# Side-chain changes in an antibody Fv against a Sphingomonas DUF6438 protein

Target, a DUF6438 domain-containing protein from Sphingomonas: MTKTLSLIALTAVLAGCTTMTDSAADGAAAATGETIRYSVSPCYGTCPVYAVTVLPNGQVTFDGQEHVAARGQQERQAGVAAYRRLAAALAPYRPMTGATAQTRCEQQVSDQQGYRIAWVGDDGRETVLTHDRGCISPTNRALNKVMDGVPAMLGLGGWIGR

Starting Fv: VH: QVQLVQSGAEVKKPGASVKVSCKGSGYTFTNYRIHWVRQAPGQRLEWIGEISPKSGTTRYNQKFKGRVTLTVDISASTAYMELSSLRSEDTAVYYCARFVSFAWILDIWGQGTLVTVSS VL: DVVMTQSPLSLPVTPGEPASISCRSSQSFSKLLSWWGINWYLQKPGQSPQLLIYGVSSRASGVPDRFSGSGSGTDFTLKISRVEAEDVGVYYCMQMVEEPPTFGQGTKVEIK

Structure prediction before any mutation:
Amino acid sequence: MTKTLSLIALTAVLAGCTTMTDSAADGAAAATGETIRYSVSPCYGTCPVYAVTVLPNGQVTFDGQEHVAARGQQERQAGVAAYRRLAAALAPYRPMTGATAQTRCEQQVSDQQGYRIAWVGDDGRETVLTHDRGCISPTNRALNKVMDGVPAMLGLGGWIGR
Amino acid sequence: QVQLVQSGAEVKKPGASVKVSCKGSGYTFTNYRIHWVRQAPGQRLEWIGEISPKSGTTRYNQKFKGRVTLTVDISASTAYMELSSLRSEDTAVYYCARFVSFAWILDIWGQGTLVTVSS
Amino acid sequence: DVVMTQSPLSLPVTPGEPASISCRSSQSFSKLLSWWGINWYLQKPGQSPQLLIYGVSSRASGVPDRFSGSGSGTDFTLKISRVEAEDVGVYYCMQMVEEPPTFGQGTKVEIK
């Protein structure tokens, strides 16, 4: 339910209390938007291997598998603003709803990690992008920069250990 | 367009060695590891090892106990598998395959090379 | 080594029927690691293996949507919703999560 408006009203600013606006419409409300799942592959070295689930309300679940400081599941609240930043940074790369797509790779370096990003709708439908971090064309460099920034954006550094 | 083309069938006696080639075309050869897999008649596929063309780094299935050597010739875009001290149970079709690290898959396979070991 | 055990080993089917192939690993894999190393291959008669499904459930390029994969832990399944004549061959599951990579025994699908 979107009684988010009542929650927003609790935290609403004085000038207009009750925002909102984007809270209920554009994936901006704490309860609206797709769940974002983000995971990284193993590599031929000591790369951290983990997955992260980020809810529209900013709740983060981290699952550390290998070469991480925190193995197993961890949780934190990163805030709605962190979710919105992540969603916005990834939006240019999102495939058509329900599709699974791979980024095009015209220039590649070997033995790099892969990323899997899933946007999960309220009905459970997944939209999936797979991406080779070794892809170095200009568009892929921009996505690599987004990917490299996800840990800081979500406050994962202590769990990853990097 | 992307393909791996292997050398032709070989007949060998026990104790000999065989060297199978695998030429890659239609892609940047040094960007993908090459894996080797064999299939003896009526048996499952069996992983032999892998090599990075970029670094020359190899990994081998322990089962082959130092009998296998993987090499590459970057200038020819060709990987090689040499198996020594052949036995009759080494009779198999030998495949090379391209490894895609971001998805952890063998996406393109060579056509296979039959190696027959008989006295 | 991780042992991958397929069932059945022989699967005669009538065209248009569904088919289901089971693959059980001797070791449990986390869901995350399965997405990076649990794959299915089809070897048609006289051909080399070709990638069919990767990451448990993702279809490779050009693979029709009648093929689907599922599973977790130790149990993985490949399904063909309606078998066609071109689907005959030997299906292999493969794990690349633990060294050495290993394959199942193969399941021979044939038209009866």

The site was a face of target strands with adjoining loops. VH R33, VH E50 and VH F99 surrounded the target's Y44, and VH R33 also formed a salt bridge with its D111. VL W36 lay against the target's V40 to P42 and R116, while VL L32 covered its V49 to A51 and Q65.

Binder residues carry VH or VL, and residues without a prefix belong to the target. Numbering is sequential along each chain, not by an antibody scheme. All structures and outcomes here were predicted by a model, and none was measured.

## 1. VH E50R, VH W104M and VL W35D

This mutant ranked lower than the start, which remained the running best. VH E50 had hydrogen-bonded to Y44, VH W104 had rested on P42, and VL W35 had grazed S39 and R116. The mutant could not be placed reliably on the target. Reversing the charge beside Y44, near the already positive VH R33, was one plausible cause.

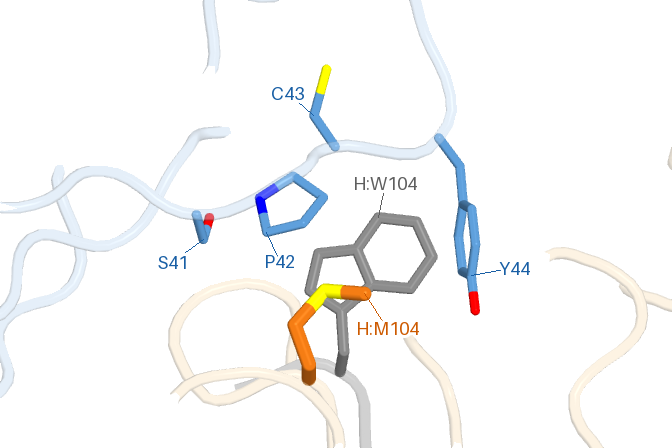
VH W104M near S41, P42, C43 and Y44, with the old side chain gray, the new one orange and target residues blue. Here and below, any dashes link polar atoms that lie close in one sampled model; only those that persist from model to model count as bonds in the text.

## 2. VH F102Y, VH W104R and VL L32V

Together these changes were predicted to boost binding, and the mutant became the running best. The ring at VH 102 kept D132 and exchanged Q102 for G114, T130 and H131. VH R104 met P42 as the tryptophan had, while the shorter VL V32 kept A51 and Q65 but left V49 and Y50. Elsewhere, VH S101 gained a hydrogen bond to the D111 backbone. CDR-H3 may have settled more closely, though no single change could be credited.

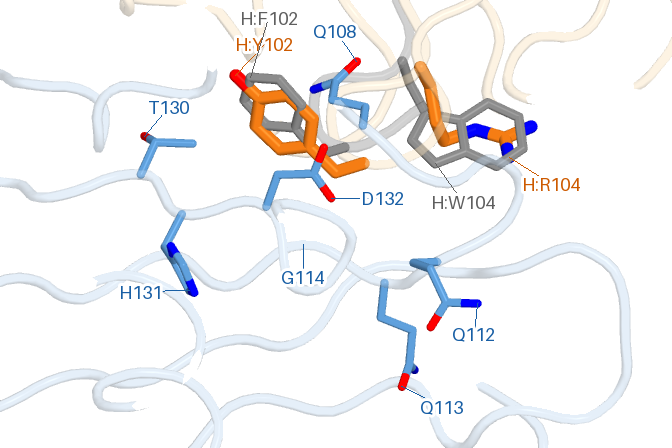
VH F102Y and VH W104R with G114, T130, H131 and D132.

## 3. VH Y102F

Restoring phenylalanine ranked higher, and it was carried forward alongside VH R104 and VL V32. The ring kept G114, H131 and D132, gave up T130 and regained Q102. The tyrosine had formed no hydrogen bond with the target here, so its hydroxyl may have been costly to bury or may have shifted the ring.

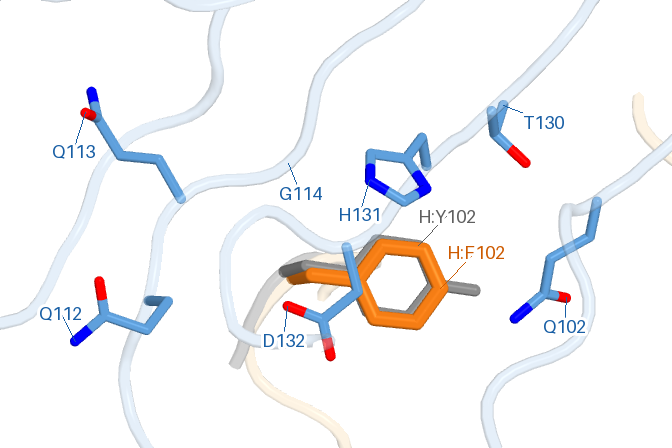
VH Y102F among Q102, G114, T130, H131 and D132.

## 4. VH N31F and VH R33Q

The pair ranked far lower than the running best. VH N31 had bonded to the Q108 backbone, and VH R33 had lain against Y44 while pairing with D111. No dependable model of the new complex emerged. Neutral glutamine cannot make that salt bridge, a likely cost, although the bulky ring at VH 31 may also have interfered.

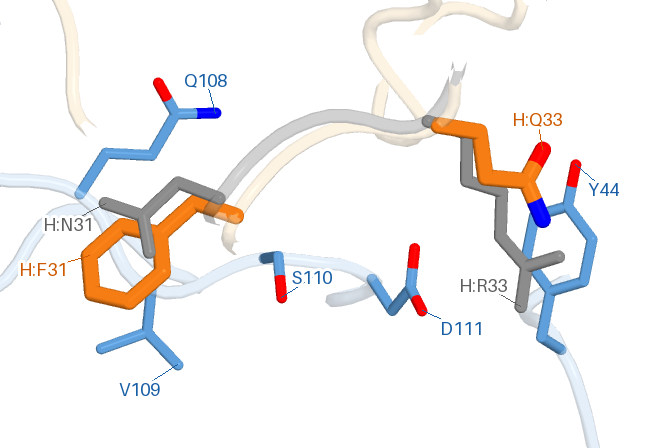
VH N31F and VH R33Q, laid onto the earlier design's pose, near Y44, Q108 and D111.

## 5. VH F102H, VL V32K and VL W36N

These changes were predicted to diminish binding sharply and were dropped. VL W36 had spanned S39 to P42 and G114 to R116, hydrogen-bonding to S39 and the V40 backbone. VL V32 had touched A51, D63 and Q65, and VH F102 the patch around H131. The mutant's binding position was uncertain, but making three hydrophobic side chains more polar probably removed much of this packing.

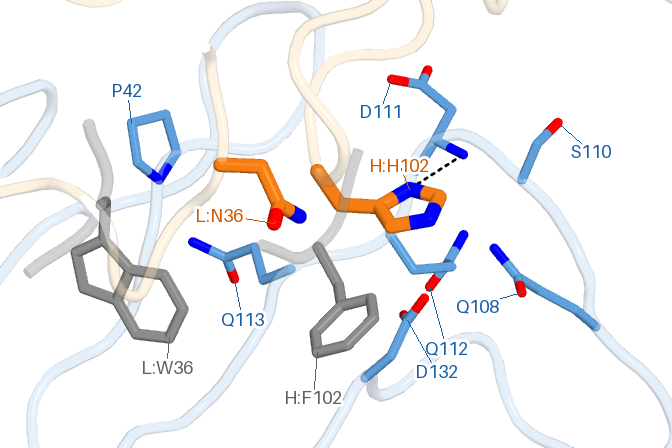
VH F102H and VL W36N with P42, Q112, Q113 and D132.

## 6. VH N31V and VL S58L

This mutant ranked higher and took over as the running best. VH V31 replaced a hydrogen bond to the Q108 backbone with packing against that residue. Where VL S58 had only brushed T100, leucine reached T100, R116 and V128, plausibly burying more nonpolar surface. CDR-L1 also gained contacts, VL V32 with Y50, VL L33 with Q65 and VL W35 with R37, while VH Y32 stopped packing against Q108. Neither change was tested alone.

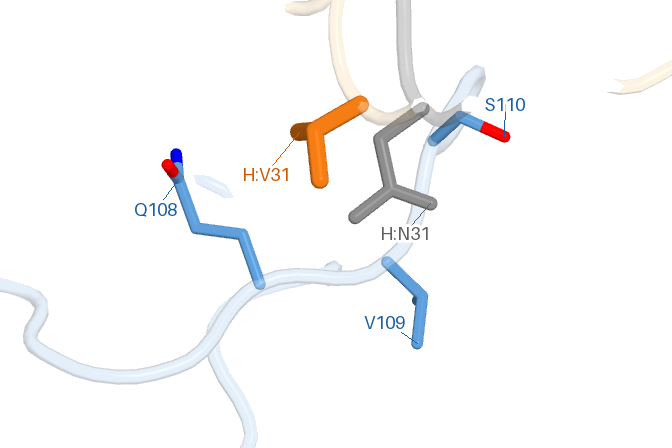
VH N31V beside Q108, V109 and S110.

## 7. VH V31S, VH R104L and VL V32L

A far lower rank followed, and the running best stood. VH S31 only skimmed Q108, which valine had pressed against. VH L104 still met P42, and VL L32 kept Y50, A51 and Q65 but lost D63. The damage may have been indirect: VH F99 left Y44, and VL W36 lost both P42 and its bond to the V40 backbone.

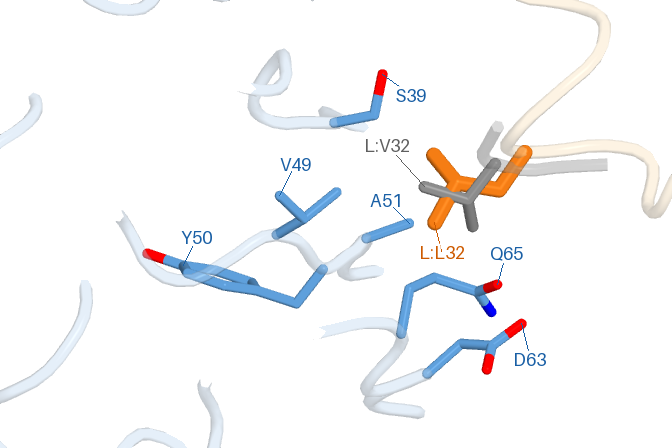
VL V32L facing Y50, A51, D63 and Q65.

## 8. VH F99E, VH F102L and VL S30R

Predicted binding was greatly diminished. VH F99 had leaned on Y44, VH F102 had covered Q102, G114, H131 and D132, and VL S30 had hydrogen-bonded to Q65. The new arrangement was too uncertain to read. Losing two CDR-H3 rings was a reasonable explanation, but it could not be separated from replacing a small serine with a long, charged arginine.

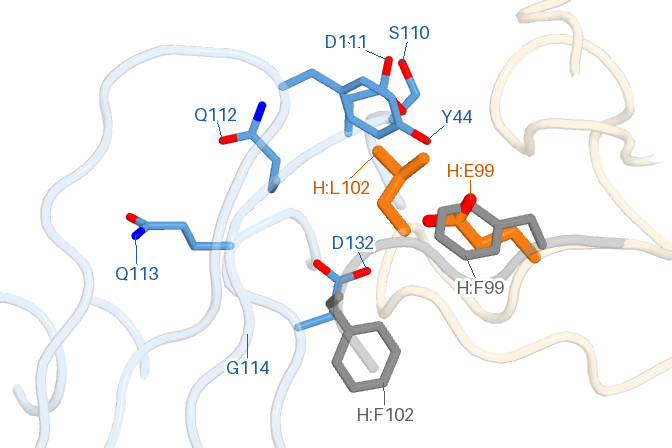
VH F102L and VH F99E, laid onto the earlier design's pose, with Y44, D111, G114 and D132.

## 9. VH V31N, VH P53A and VL L58N

The mutant ranked far below the running best. VH N31 added hydrogen bonds with Q108 and S110, whereas VL N58 kept T100 but lost R116 and V128. VH S101 switched its bond from the D111 backbone to that of Q112, and VL V32 left Y50 and D63. Neither residue at VH 53 held a steady contact, though removing proline could have loosened CDR-H2. The extra hydrogen bonds apparently did not offset these losses.

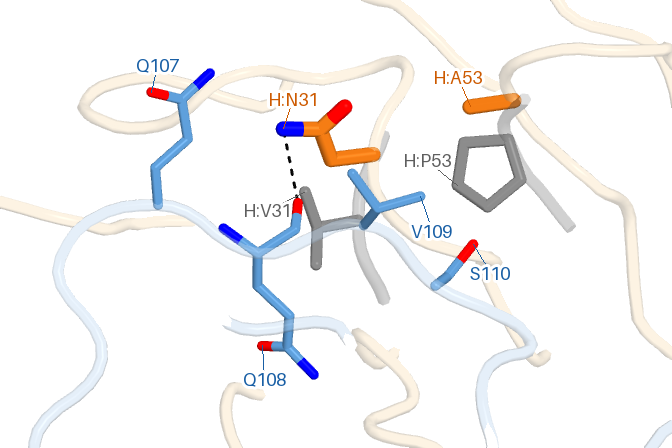
VH V31N and VH P53A with Q107, Q108, V109 and S110.

## 10. VH R33L and VL Y54L

The two leucines were predicted to diminish binding severely, and the model found no convincing placement. VL Y54, a framework residue, had made only glancing contact with T100 and T130, while VH R33 had engaged both Y44 and D111. As in mutant 4, suspicion fell on removing the charge that paired with D111.

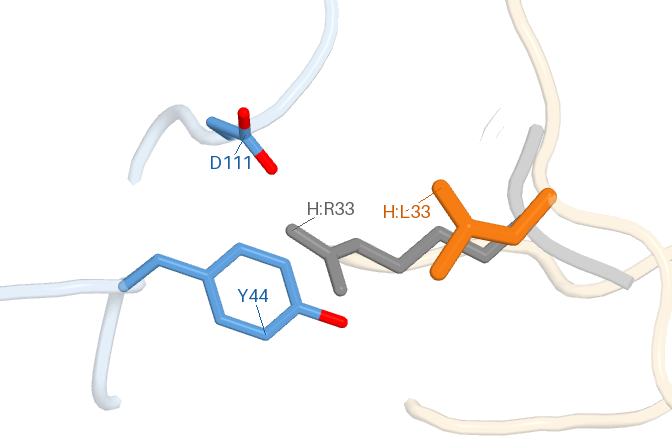
VH R33L beside Y44 and D111.

## 11. VL L33S and VL W36S

This double change also ranked far lower. VL L33 had rested against Q65, and VL W36 had filled the space between the S39 and R116 segments. New contacts could not be assigned with confidence. Serine can hydrogen-bond but, like the asparagine of mutant 5, probably offered too little surface to replace an indole ring.

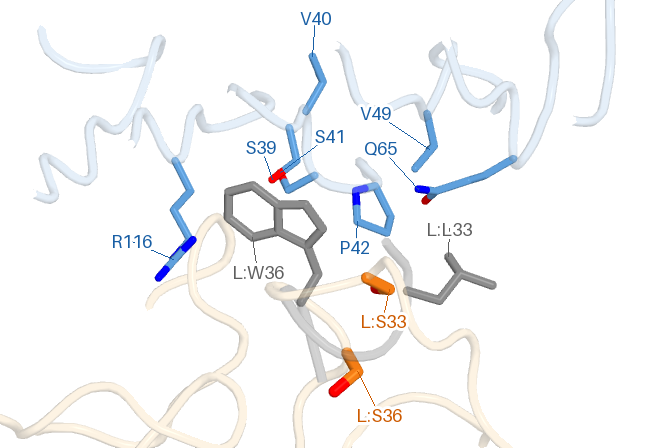
VL W36S and VL L33S with S39, V40, P42, Q65 and R116.

## 12. VH R59Q and VH F102L

Against the running best, this mutant ranked much lower, and its position on the target was unresolved. VH R59 had scarcely reached Y44, whereas VH F102 had sat against Q102, G114, H131 and D132. That patch may need a flat ring more than hydrophobicity alone, although leucine was never tried there by itself.

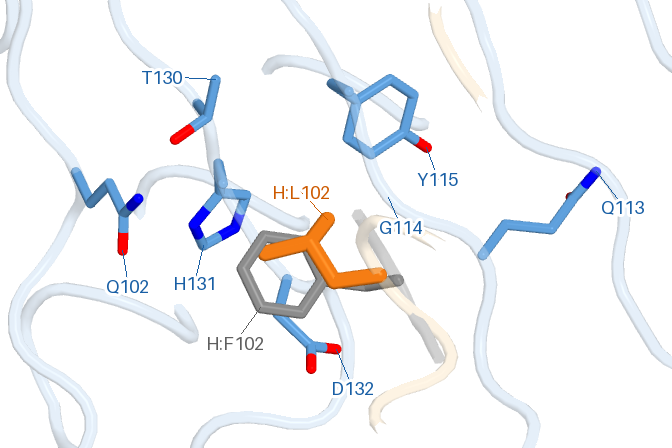
VH F102L among Q102, G114, H131 and D132.

## 13. VH S101M

Methionine left the rank essentially unchanged, so the running best kept serine. The hydrogen bond to the D111 backbone gave way to packing against C43, Y44 and D111, and VH R59 gained contact with Y44. The added surface seemed roughly to repay the lost bond.

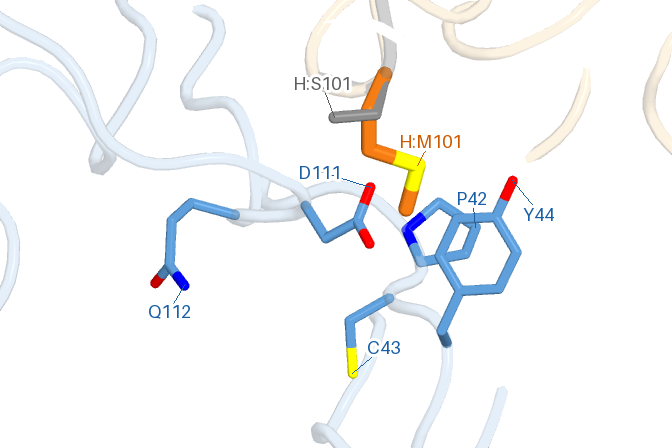
VH S101M next to C43, Y44 and D111.

## 14. VH E50M and VH S101K

These changes were predicted to diminish binding by a wide margin. VH M50 lost the glutamate's hydrogen bond and packing with Y44. VH K101 still bonded to the D111 backbone and also touched C43 and Q112, which made VH 50 the likelier cause. Farther away, packing with G114, Y50 and Q65 thinned, and VL K31 came close to the similarly charged R37.

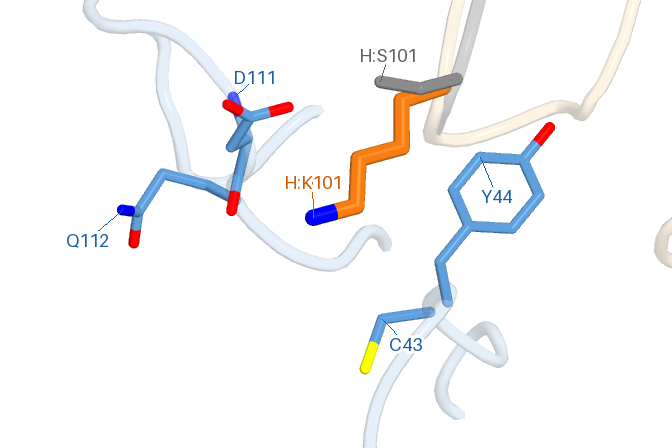
VH S101K with C43, Y44, D111 and Q112.

## 15. VH V31N and VH F102Y

The combination ranked lower and was not kept. VH N31 lay against Q108 as valine had. VH Y102 added T130 and hydrogen-bonded to Q102 instead of packing against it. VH Y32 regained its packing with Q108, but VL W35 left R37 and VL G55 lost its backbone bond to R116. The result agreed with the preference for phenylalanine in mutant 3, even though tyrosine now had a bonding partner.

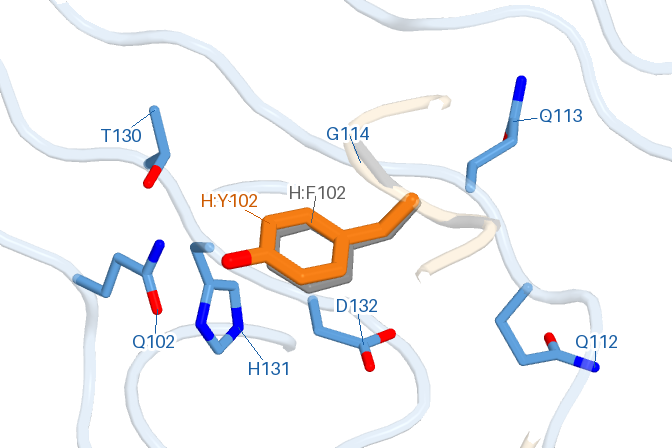
VH F102Y near Q102, G114, T130, H131 and D132.

## 16. VH E50Y and VH S52G

Predicted binding diminished steeply. VH E50 had held Y44 and VH S52 had lightly touched D111, but neither replacement kept a steady target contact. VL V32 also lost Y50, and VL W35 lost R37. Read with mutants 1 and 14, this suggested that glutamate had the right reach and polarity to bond with Y44.

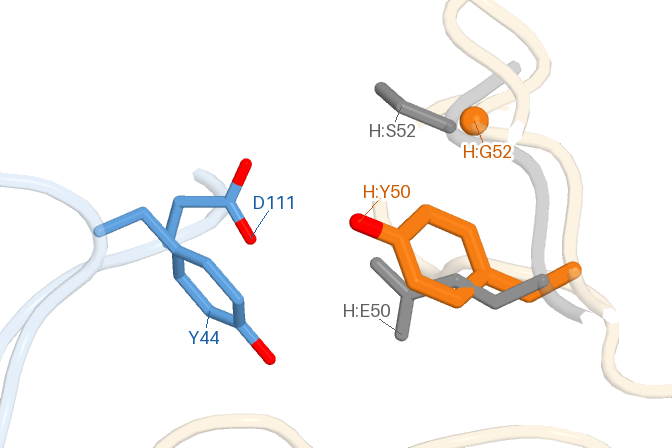
VH E50Y and VH S52G with Y44 and D111.

## 17. VH V31N and VL V32I

This mutant ranked below the running best. VH N31 traded packing for a bond to the Q108 backbone, and VL I32 touched the same residues as valine. VH Y32 gained packing with Q108 and VH R59 with Y44, while VL L33 lost Q65, VL W35 lost R37 and VL G55 lost its bond to R116. The light chain may have shifted, but the contacts at the changed positions did not explain why.

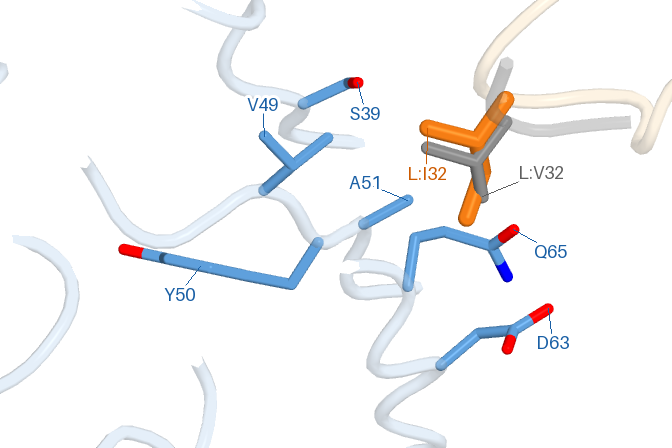
VL V32I facing Y50, A51, D63 and Q65.

## The overall best

Mutant 6 finished as the best design, ranking far higher than the start with a confidently modelled interface. It differed from the start by VH N31V, VH W104R, VL L32V and VL S58L.

Final Fv: VH: QVQLVQSGAEVKKPGASVKVSCKGSGYTFTVYRIHWVRQAPGQRLEWIGEISPKSGTTRYNQKFKGRVTLTVDISASTAYMELSSLRSEDTAVYYCARFVSFARILDIWGQGTLVTVSS VL: DVVMTQSPLSLPVTPGEPASISCRSSQSFSKVLSWWGINWYLQKPGQSPQLLIYGVSLRASGVPDRFSGSGSGTDFTLKISRVEAEDVGVYYCMQMVEEPPTFGQGTKVEIK

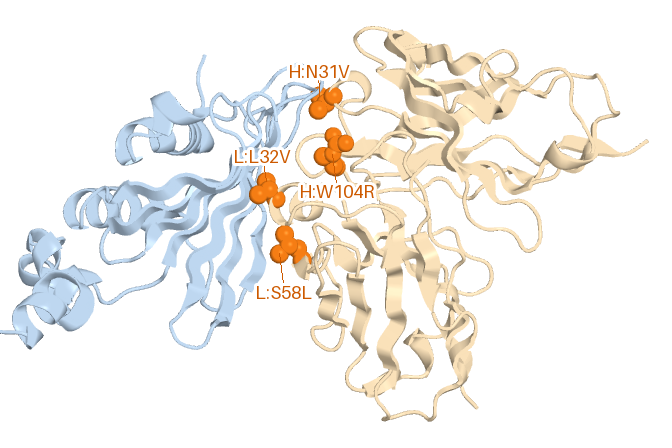
The whole final complex, with the target pale blue, the binder pale orange and side chains that differ from the start as orange spheres.

## What the target wanted from a binder

The predictions favored three main contact regions. Around Y44 and D111, they favored a salt-bridging arginine at VH 33, a hydrogen-bonding glutamate at VH 50 and a ring at VH 99. Between S39 and R116, they favored tryptophan at VL 36, which supplied both broad packing and hydrogen bonds. Against Q102, G114, H131 and D132, they favored phenylalanine at VH 102. Its advantage over tyrosine was isolated by a single change, whereas the other preferences were inferred from combined changes.

Around this core, the top-ranked design had valines at VH 31 and VL 32, leucine at VL 58 against T100, R116 and V128, and arginine at VH 104 against P42. VH 101 accepted either serine or methionine.

The predictions disfavored mutants that replaced the charged residues beside Y44, put small polar residues at VL 36 or swapped out the CDR-H3 phenylalanines. Extra hydrogen bonds did not raise the rank when packing was lost elsewhere, so a change was best judged across both chains.